An arginine stands out in this site on the DNA mismatch repair protein MutT from Micromonosporaceae: a long, charged side chain on a surface rich in glycine and alanine. The binder facing it is a 64-residue minibinder.

Target sequence: MQAAGILLVRPDGSVLLQLRDDHAPTDANRWGIPGGLVNPGETPEAAARRELLEETGLVINTELTLFWTGATADKRLTAHVYCAATDASQEEIVVGEGRAMEFVPADKVASIALADNARPVLLDFVSSERFKRLAPSAMI

Starting binder: MKKELSKMTFEELVEKAKSLDFDYYEFMQDEDSEFAKFASMFNFSKKDWKEIIAELLEEIIEEQ

Modelled complex:
Amino acid sequence: MQAAGILLVRPDGSVLLQLRDDHAPTDANRWGIPGGLVNPGETPEAAARRELLEETGLVINTELTLFWTGATADKRLTAHVYCAATDASQEEIVVGEGRAMEFVPADKVASIALADNARPVLLDFVSSERFKRLAPSAMI
Amino acid sequence: MKKELSKMTFEELVEKAKSLDFDYYEFMQDEDSEFAKFASMFNFSKKDWKEIIAELLEEIIEEQ
């Protein structure tokens, strides 16, 4: 299996997060990374764009940059986390299937209720040089 | 075999896994499960969660 998600960032450093629902086996009602499974014949980057469109109505026409990738030792699951900048506002989000989607300020990411396994990647991202380039107006 | 699993509901897949001595929720909540950690990074849809259990179950069946 392959999974792909996206860290979408506004110029002010706010990061798009998604509230987990009851269908998740863990961390229900915690904030996590928007993402989905990669379809047969689809690239991980294409899956990240498709999932974003399905869940938010947002279209990203700029380049997606791979931020993090990993695989289980048995190769049963490979995960890809992309990042990209957006000028989209909170008001432009059209929430898909029953889940909140919010731009969370970078300085609040460490203090909100994050999914435990998303927390390390999110904290690494908001401290990264890539984040600084994507969010030139971030208030630190 | 894959077609048979794809026709099942999520709840049917959970019960099928139990009949093969595999507890899906125990596996996904296990702190030592690398698979569960990687999958739990993402906010998957209901459809994707169902596909995940179906693929795990398919692998168990093929190993028997």

The arginine is the target's R20, and it hydrogen-bonds to the binder where helix 4 gives way to a loop carrying F42, N43 and F44. Binder helix 4 lies across the target's W68 and L77, helix 3 covers its P25, and helix 5 runs past its L37 and M1. All structures and binding effects here come from computation, and none has been measured. Each candidate is made from the incumbent, the best design so far, and its swaps are kept only if it beats that design.

The first candidate is K46Y, in helix 5, where the lysine rests against the target's H23. The swap is expected to make no real difference, so the starting design stays. The tyrosine finds no lasting partner, which suggests that the contact with H23 is worth little.

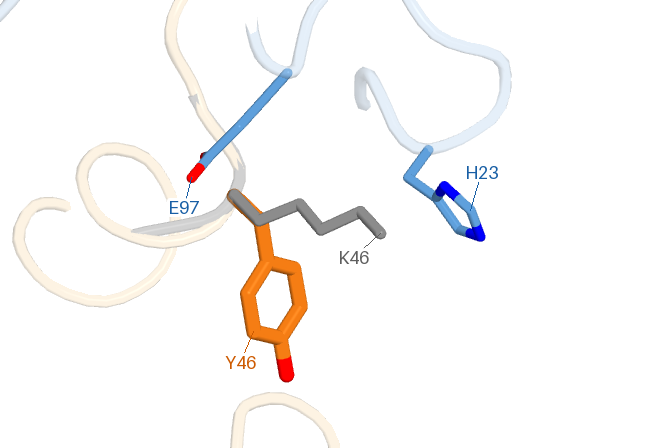
K46Y near the target's H23 and E97, with the old side chain in gray, the new one in orange and target residues in blue. These views use one predicted model apiece and draw its polar contacts as dashes; the discussion ignores those that don't recur across predictions.

E34F replaces a helix 4 glutamate that lies on the target's T72 and hydrogen-bonds to the backbone of A73. It is expected to hurt badly. The new ring reaches the target's T72, R76 and L77, but the hydrogen bond is gone and the binder's F35 loses M1 and R76. The ring may be crowding out its own neighbor.

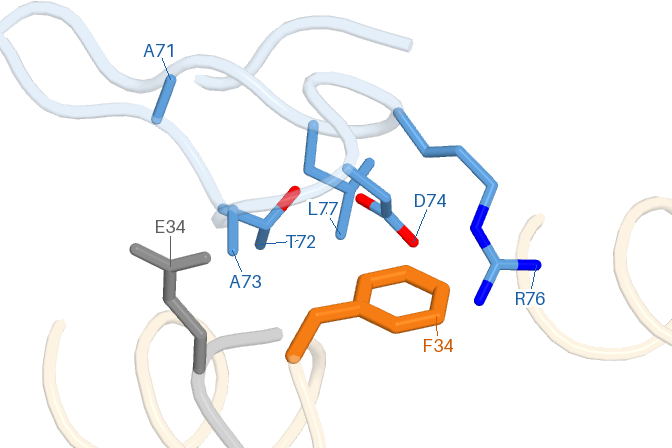
E34F with the target's T72, A73, R76 and L77.

A39G/F44M changes an alanine that grazes the target's L77 and a loop phenylalanine spread over its A3, G35, G36 and L37. The pair is expected to hurt. Methionine keeps only L37, and the binder's N43 loses hydrogen bonds to the target's Q18 and R20. A flexible chain probably covers glycine backbone less well than a flat ring, though the new glycine could also loosen helix 4.

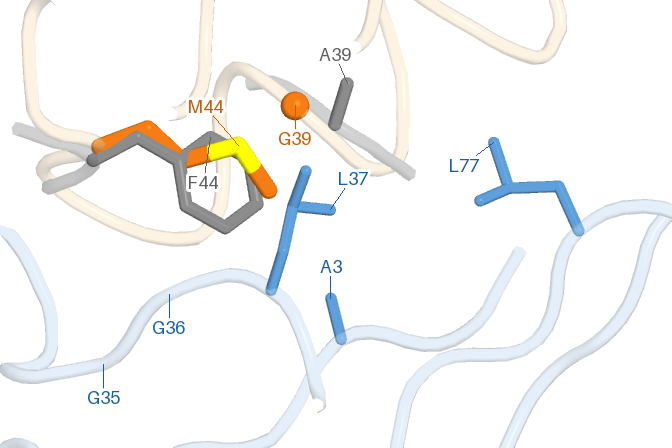
A39G/F44M with the target's A3, G35, G36, L37 and L77.

Both swaps in I52P/E59D fall in helix 5, where I52 touches the target's L37 and E59 forms a salt bridge with its R76. They are expected to hurt severely, and the binder can no longer be placed with confidence. Proline within a helix is the obvious suspect, although the shorter aspartate might also fail to reach R76.

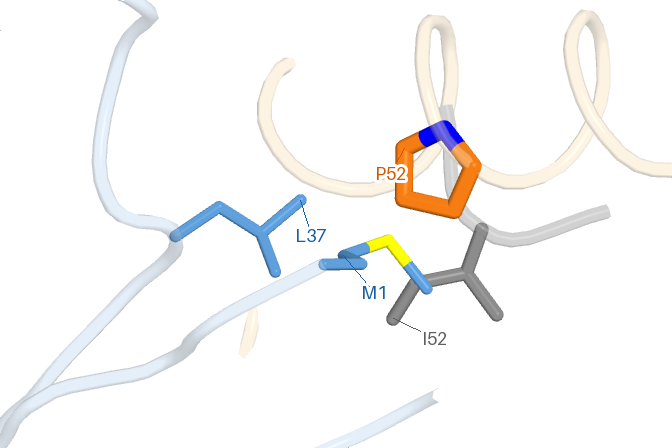
I52P with the target's M1 and L37.

In D48E/E63D, the binder's D48 sits against the target's L37 and hydrogen-bonds to its backbone, close to the like charge of the target's E51. The binder's E63 has no regular partner. This candidate is expected to hurt. E48 keeps those interactions and adds the target's G36, while the binder's F35 comes off M1 and R76. The longer chain may nudge the whole binder, but the local contacts give no clear explanation.

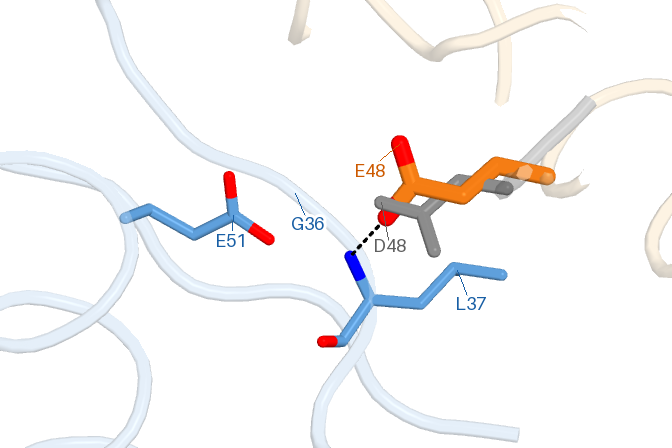
D48E with the target's G36, L37 and E51.

A39G/M41L alters helix 4 at the alanine near the target's L77 and at a methionine lying against its W68, N117 and V121. Together the swaps are expected to hurt. Leucine holds only W68, and a backbone hydrogen bond to the target's R20 moves from the binder's S40 to G39. Either a poorer fit at 41 or a more flexible helix could be responsible.

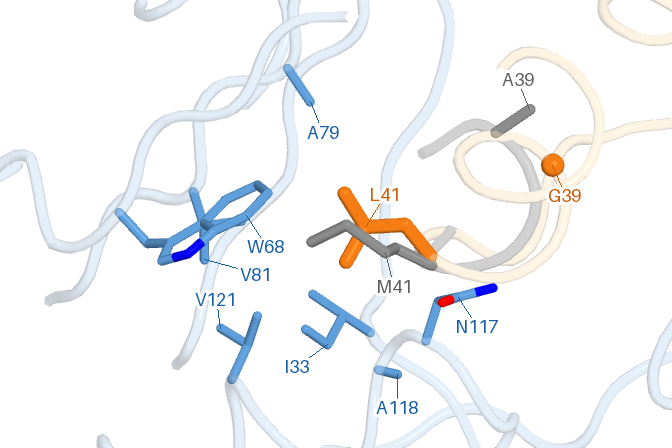
A39G/M41L with the target's W68, N117 and V121.

F44D puts an acid in place of the ring over the target's A3, G35, G36 and L37. This is expected to hurt. Aspartate leaves that patch and only brushes the target's R20 and R99, and the binder's N43 and D48 lose hydrogen bonds. The ring seems both to cover a nonpolar surface and to steady its polar neighbors.

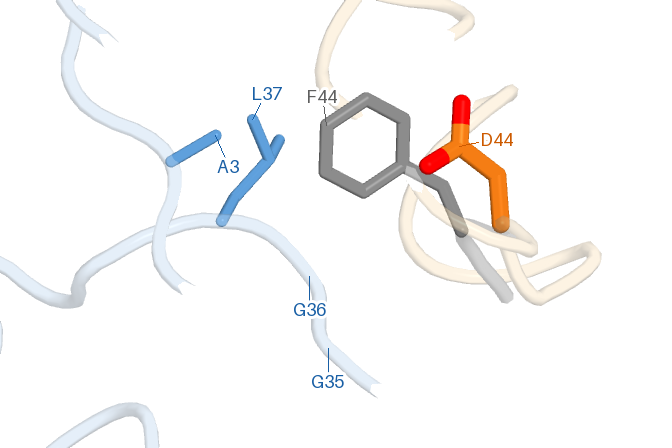
F44D with the target's A3, G35, G36 and L37.

F38A removes a helix 4 ring that contacts the target's W68, G70, A71, T72 and L77. Predicted binding hardly changes, and the swap is not kept. Alanine touches only L77, so the phenylalanine apparently adds little despite its broad footprint, perhaps because fitting it in has a cost.

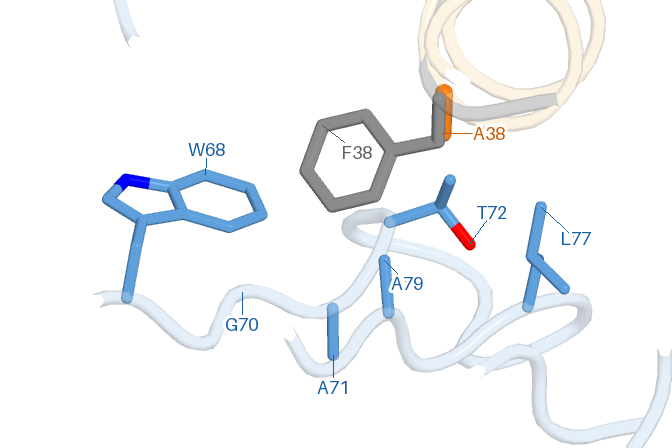
F38A with the target's W68, G70, A71, T72 and L77.

M41I changes just the methionine on the target's W68, N117 and V121. It is expected to help, and this candidate becomes the incumbent. Isoleucine keeps W68 and N117, and the binder's S40 gains a hydrogen bond to N117. A stiffer side chain may seat this turn of the helix better. Shape probably matters too, since leucine, tried alongside A39G, does not keep its hold on N117.

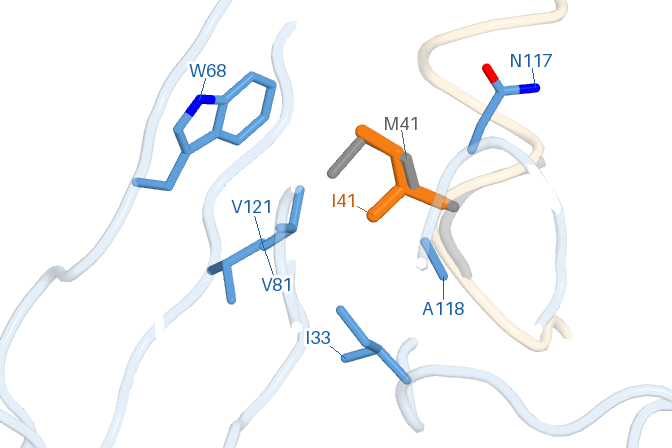
M41I with the target's W68, N117 and V121.

With I41 now in place, F35E/K46S replaces the helix 4 ring against the target's M1, R76 and L77, along with the lysine beside its H23. The combination is expected to hurt a great deal. Glutamate lies on the target's T72 and L77 without forming a salt bridge to R76, and serine makes no persistent contact. Since K46Y is tolerated, the lost ring is the likelier cause.

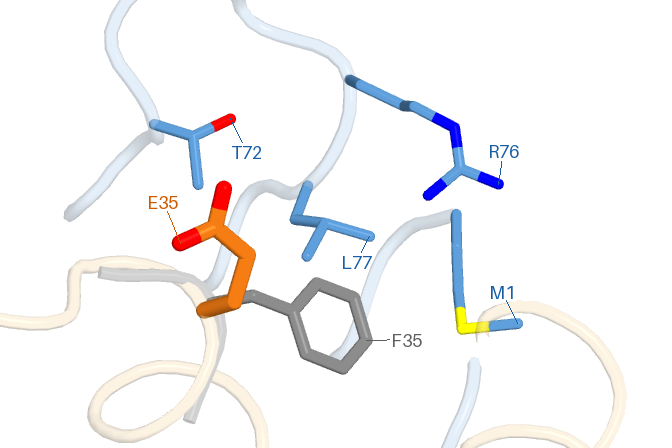
F35E with the target's M1, T72, R76 and L77.

S40D/I41M changes a serine that hydrogen-bonds to the target's R20 and N117, and restores methionine where isoleucine meets W68 and N117. It is expected to hurt heavily. The aspartate looks well connected, with a salt bridge to R20 and hydrogen bonds to the target's T26, D116 and N117. However, the binder's F42 and N43 lose their backbone bonds to R20 and I33, respectively. The new bonds may pull the loop out of register, adding to the cost of giving up isoleucine.

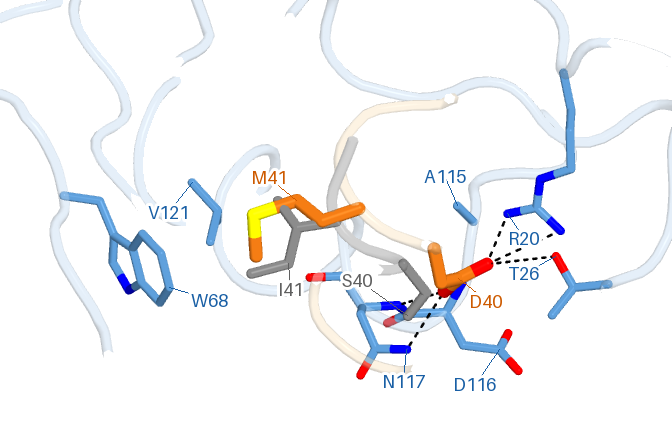
S40D/I41M with the target's R20, T26, W68, D116 and N117.

F27V affects a helix 3 phenylalanine that only skims the target's R76. The swap is expected to hurt sharply. Valine has no stable contact with the target, and the binder's F35 loses M1 and R76. So marginal a contact can hardly account for the result, and F27 more likely supports the binder's fold and the placement of F35.

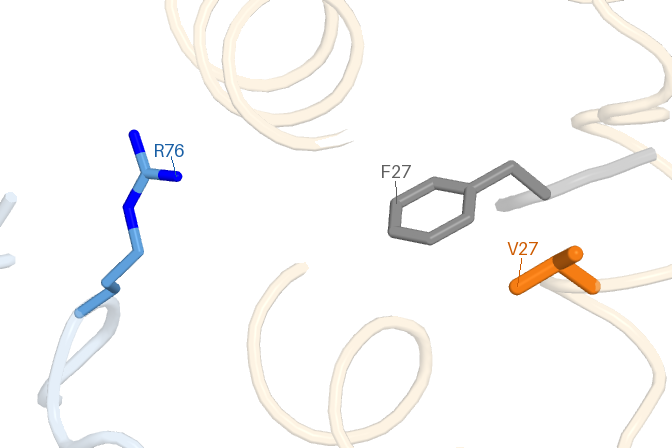
F27V with the target's R76.

F44Y/K46R adds a hydroxyl to the ring on the target's A3, G35, G36 and L37, and exchanges the lysine at its H23 for arginine. These swaps are expected to hurt badly. Tyrosine retains only A3 and G36, while arginine touches the target's H23 and E97 and forms a salt bridge with its D21. The hydroxyl may be hard to accommodate, or the arginine may displace the binder's W49, which loses H23.

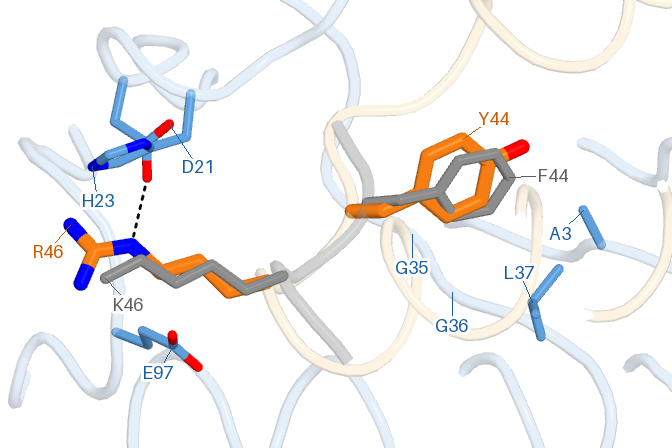
F44Y/K46R with the target's A3, D21, H23, G36, L37 and E97.

F35L puts a smaller hydrophobic residue where the ring meets the target's M1, R76 and L77. It is expected to hurt greatly. Leucine reaches only L77, and the binder's N43 loses its hydrogen bond to R20. Being nonpolar seems insufficient here, and it probably takes the breadth of a ring to span this patch.

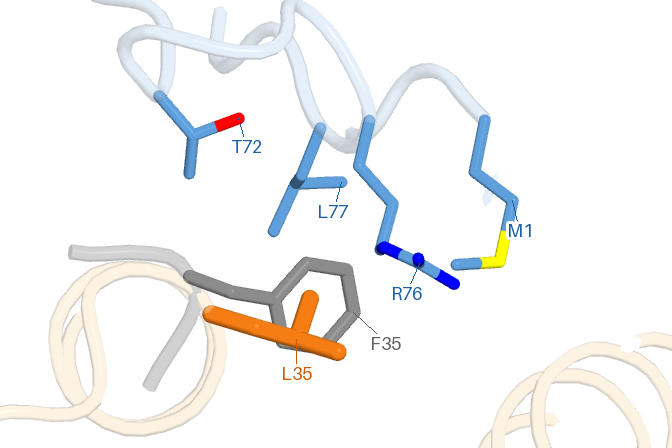
F35L with the target's M1, T72, R76 and L77.

In K37V/N43S, the binder's lysine leans on the target's N117, and its asparagine nestles among Q18, R20 and G32, hydrogen-bonding to Q18, R20 and I33. The expected effect is neutral, so the incumbent stands. Valine still touches N117, and serine bonds to the target's backbone at Q18, G32 and I33. A smaller polar residue can apparently do much the same job.

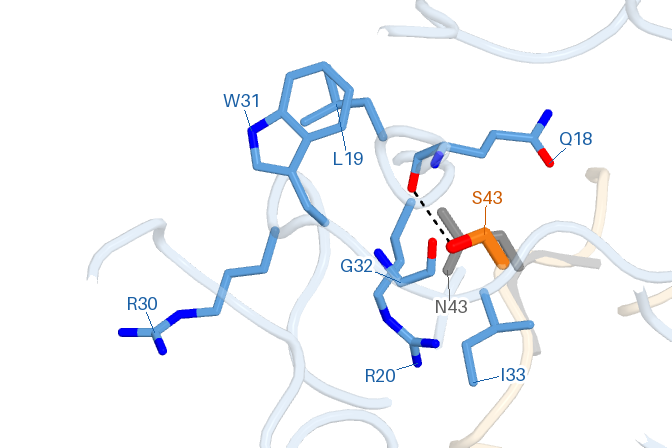
N43S with the target's Q18, R20, G32 and I33.

F44V/L56I changes the ring over the target's A3, G35, G36 and L37, together with a helix 5 leucine just within reach of its R76. The pair is expected to hurt severely. No reliable placement emerges, so there are no new contacts to interpret. Valine being too short would fit the other results at 44, but L56I may contribute.

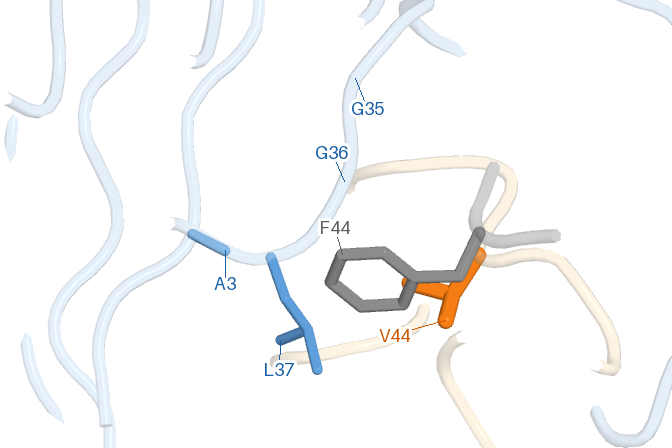
F44V with the target's A3, G35, G36 and L37.

F44E exchanges the same ring, on the same target patch, for glutamate. This swap is expected to hurt a great deal. The glutamate abandons the patch for a salt bridge with the target's R20, which seems a poor trade for the nonpolar surface left uncovered.

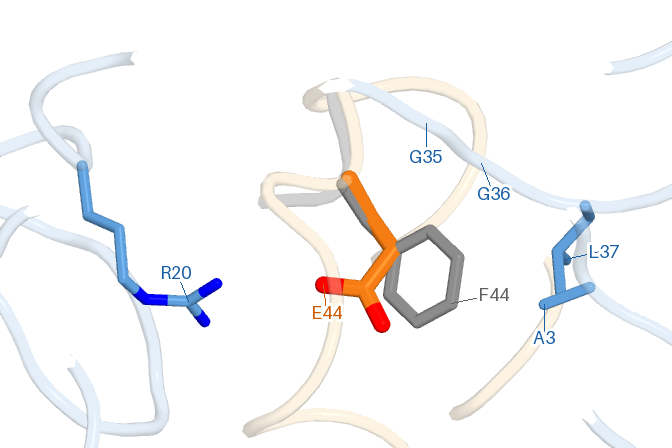
F44E with the target's A3, R20, G35, G36 and L37.

Y24F/F38L takes the hydroxyl off a helix 3 tyrosine at the fringe of the target's P25, and replaces the ring on its W68, G70, A71, T72 and L77. It is expected to help, and both swaps join the incumbent. F24 settles onto P25, while L38 gives up the target's T72 and gains T78 and A79. Leucine may fit these strands more comfortably than a ring, and phenylalanine suits a proline face, but neither swap is tested alone.

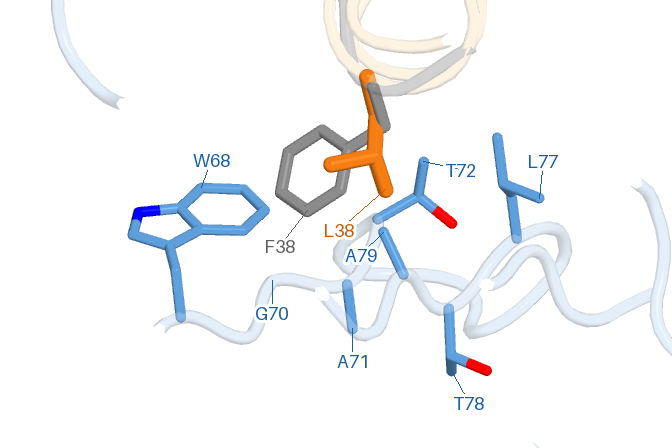
F38L with the target's W68, G70, A71, L77, T78 and A79.

D21N/N43S alters a binder loop aspartate with no consistent target contact, and the asparagine held by the target's Q18, R20, G32 and I33. It is expected neither to help nor to hurt, and is not kept. Serine preserves hydrogen bonds to Q18, R20 and I33, which probably explains why so little changes.

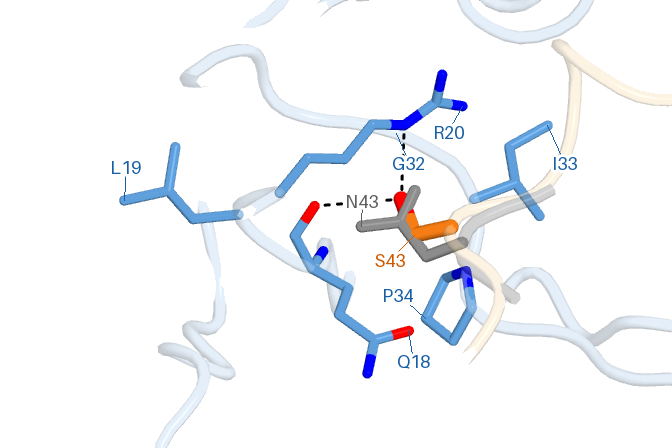
N43S with the target's Q18, R20, G32 and I33.

The best design overall carries Y24F/F38L/M41I. Its interface is modelled with confidence, and it is predicted to bind far better than the starting design.

Final binder: MKKELSKMTFEELVEKAKSLDFDFYEFMQDEDSEFAKLASIFNFSKKDWKEIIAELLEEIIEEQ

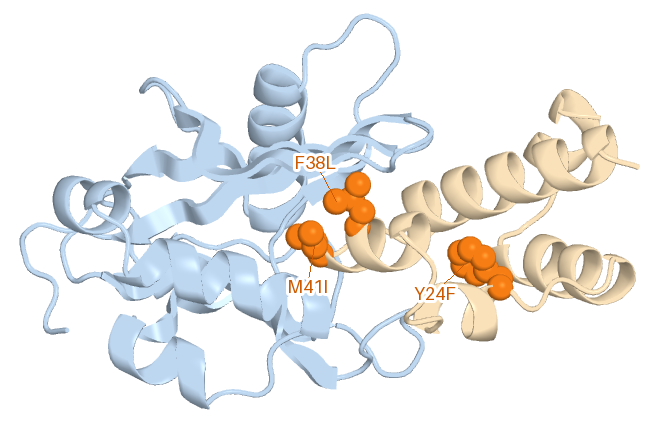
The whole final complex, with the target in pale blue, the binder in pale orange and the side chains of Y24F/F38L/M41I as orange spheres.

The predictions favor a binder anchored by two phenylalanines: F35 across the target's M1, R76 and L77, and F44 over its A3, G36 and L37. Every candidate that replaces either one fares worse. Between them, the binder's F42 covers the target's A3, A4, G5, A79 and V81, although no swap tests it. Small, neutral polar residues suit the hydrogen bonding around the target's R20, with serine at binder position 40 and either asparagine or serine at 43. Facing the target's W68, the preference is for isoleucine at 41 and for leucine at 38, the latter in combination with a phenylalanine at 24 on the target's P25.

The predictions also favor keeping the binder's E34, with its bond to the target's backbone, and F27, which probably works from within the fold. They argue against acids or smaller side chains at 35 and 44 and, less certainly, against glycine or proline within the contacting helices. Salt bridges to the target's R20 are best treated with caution, since here they come with lost loop contacts and weaker predicted binding.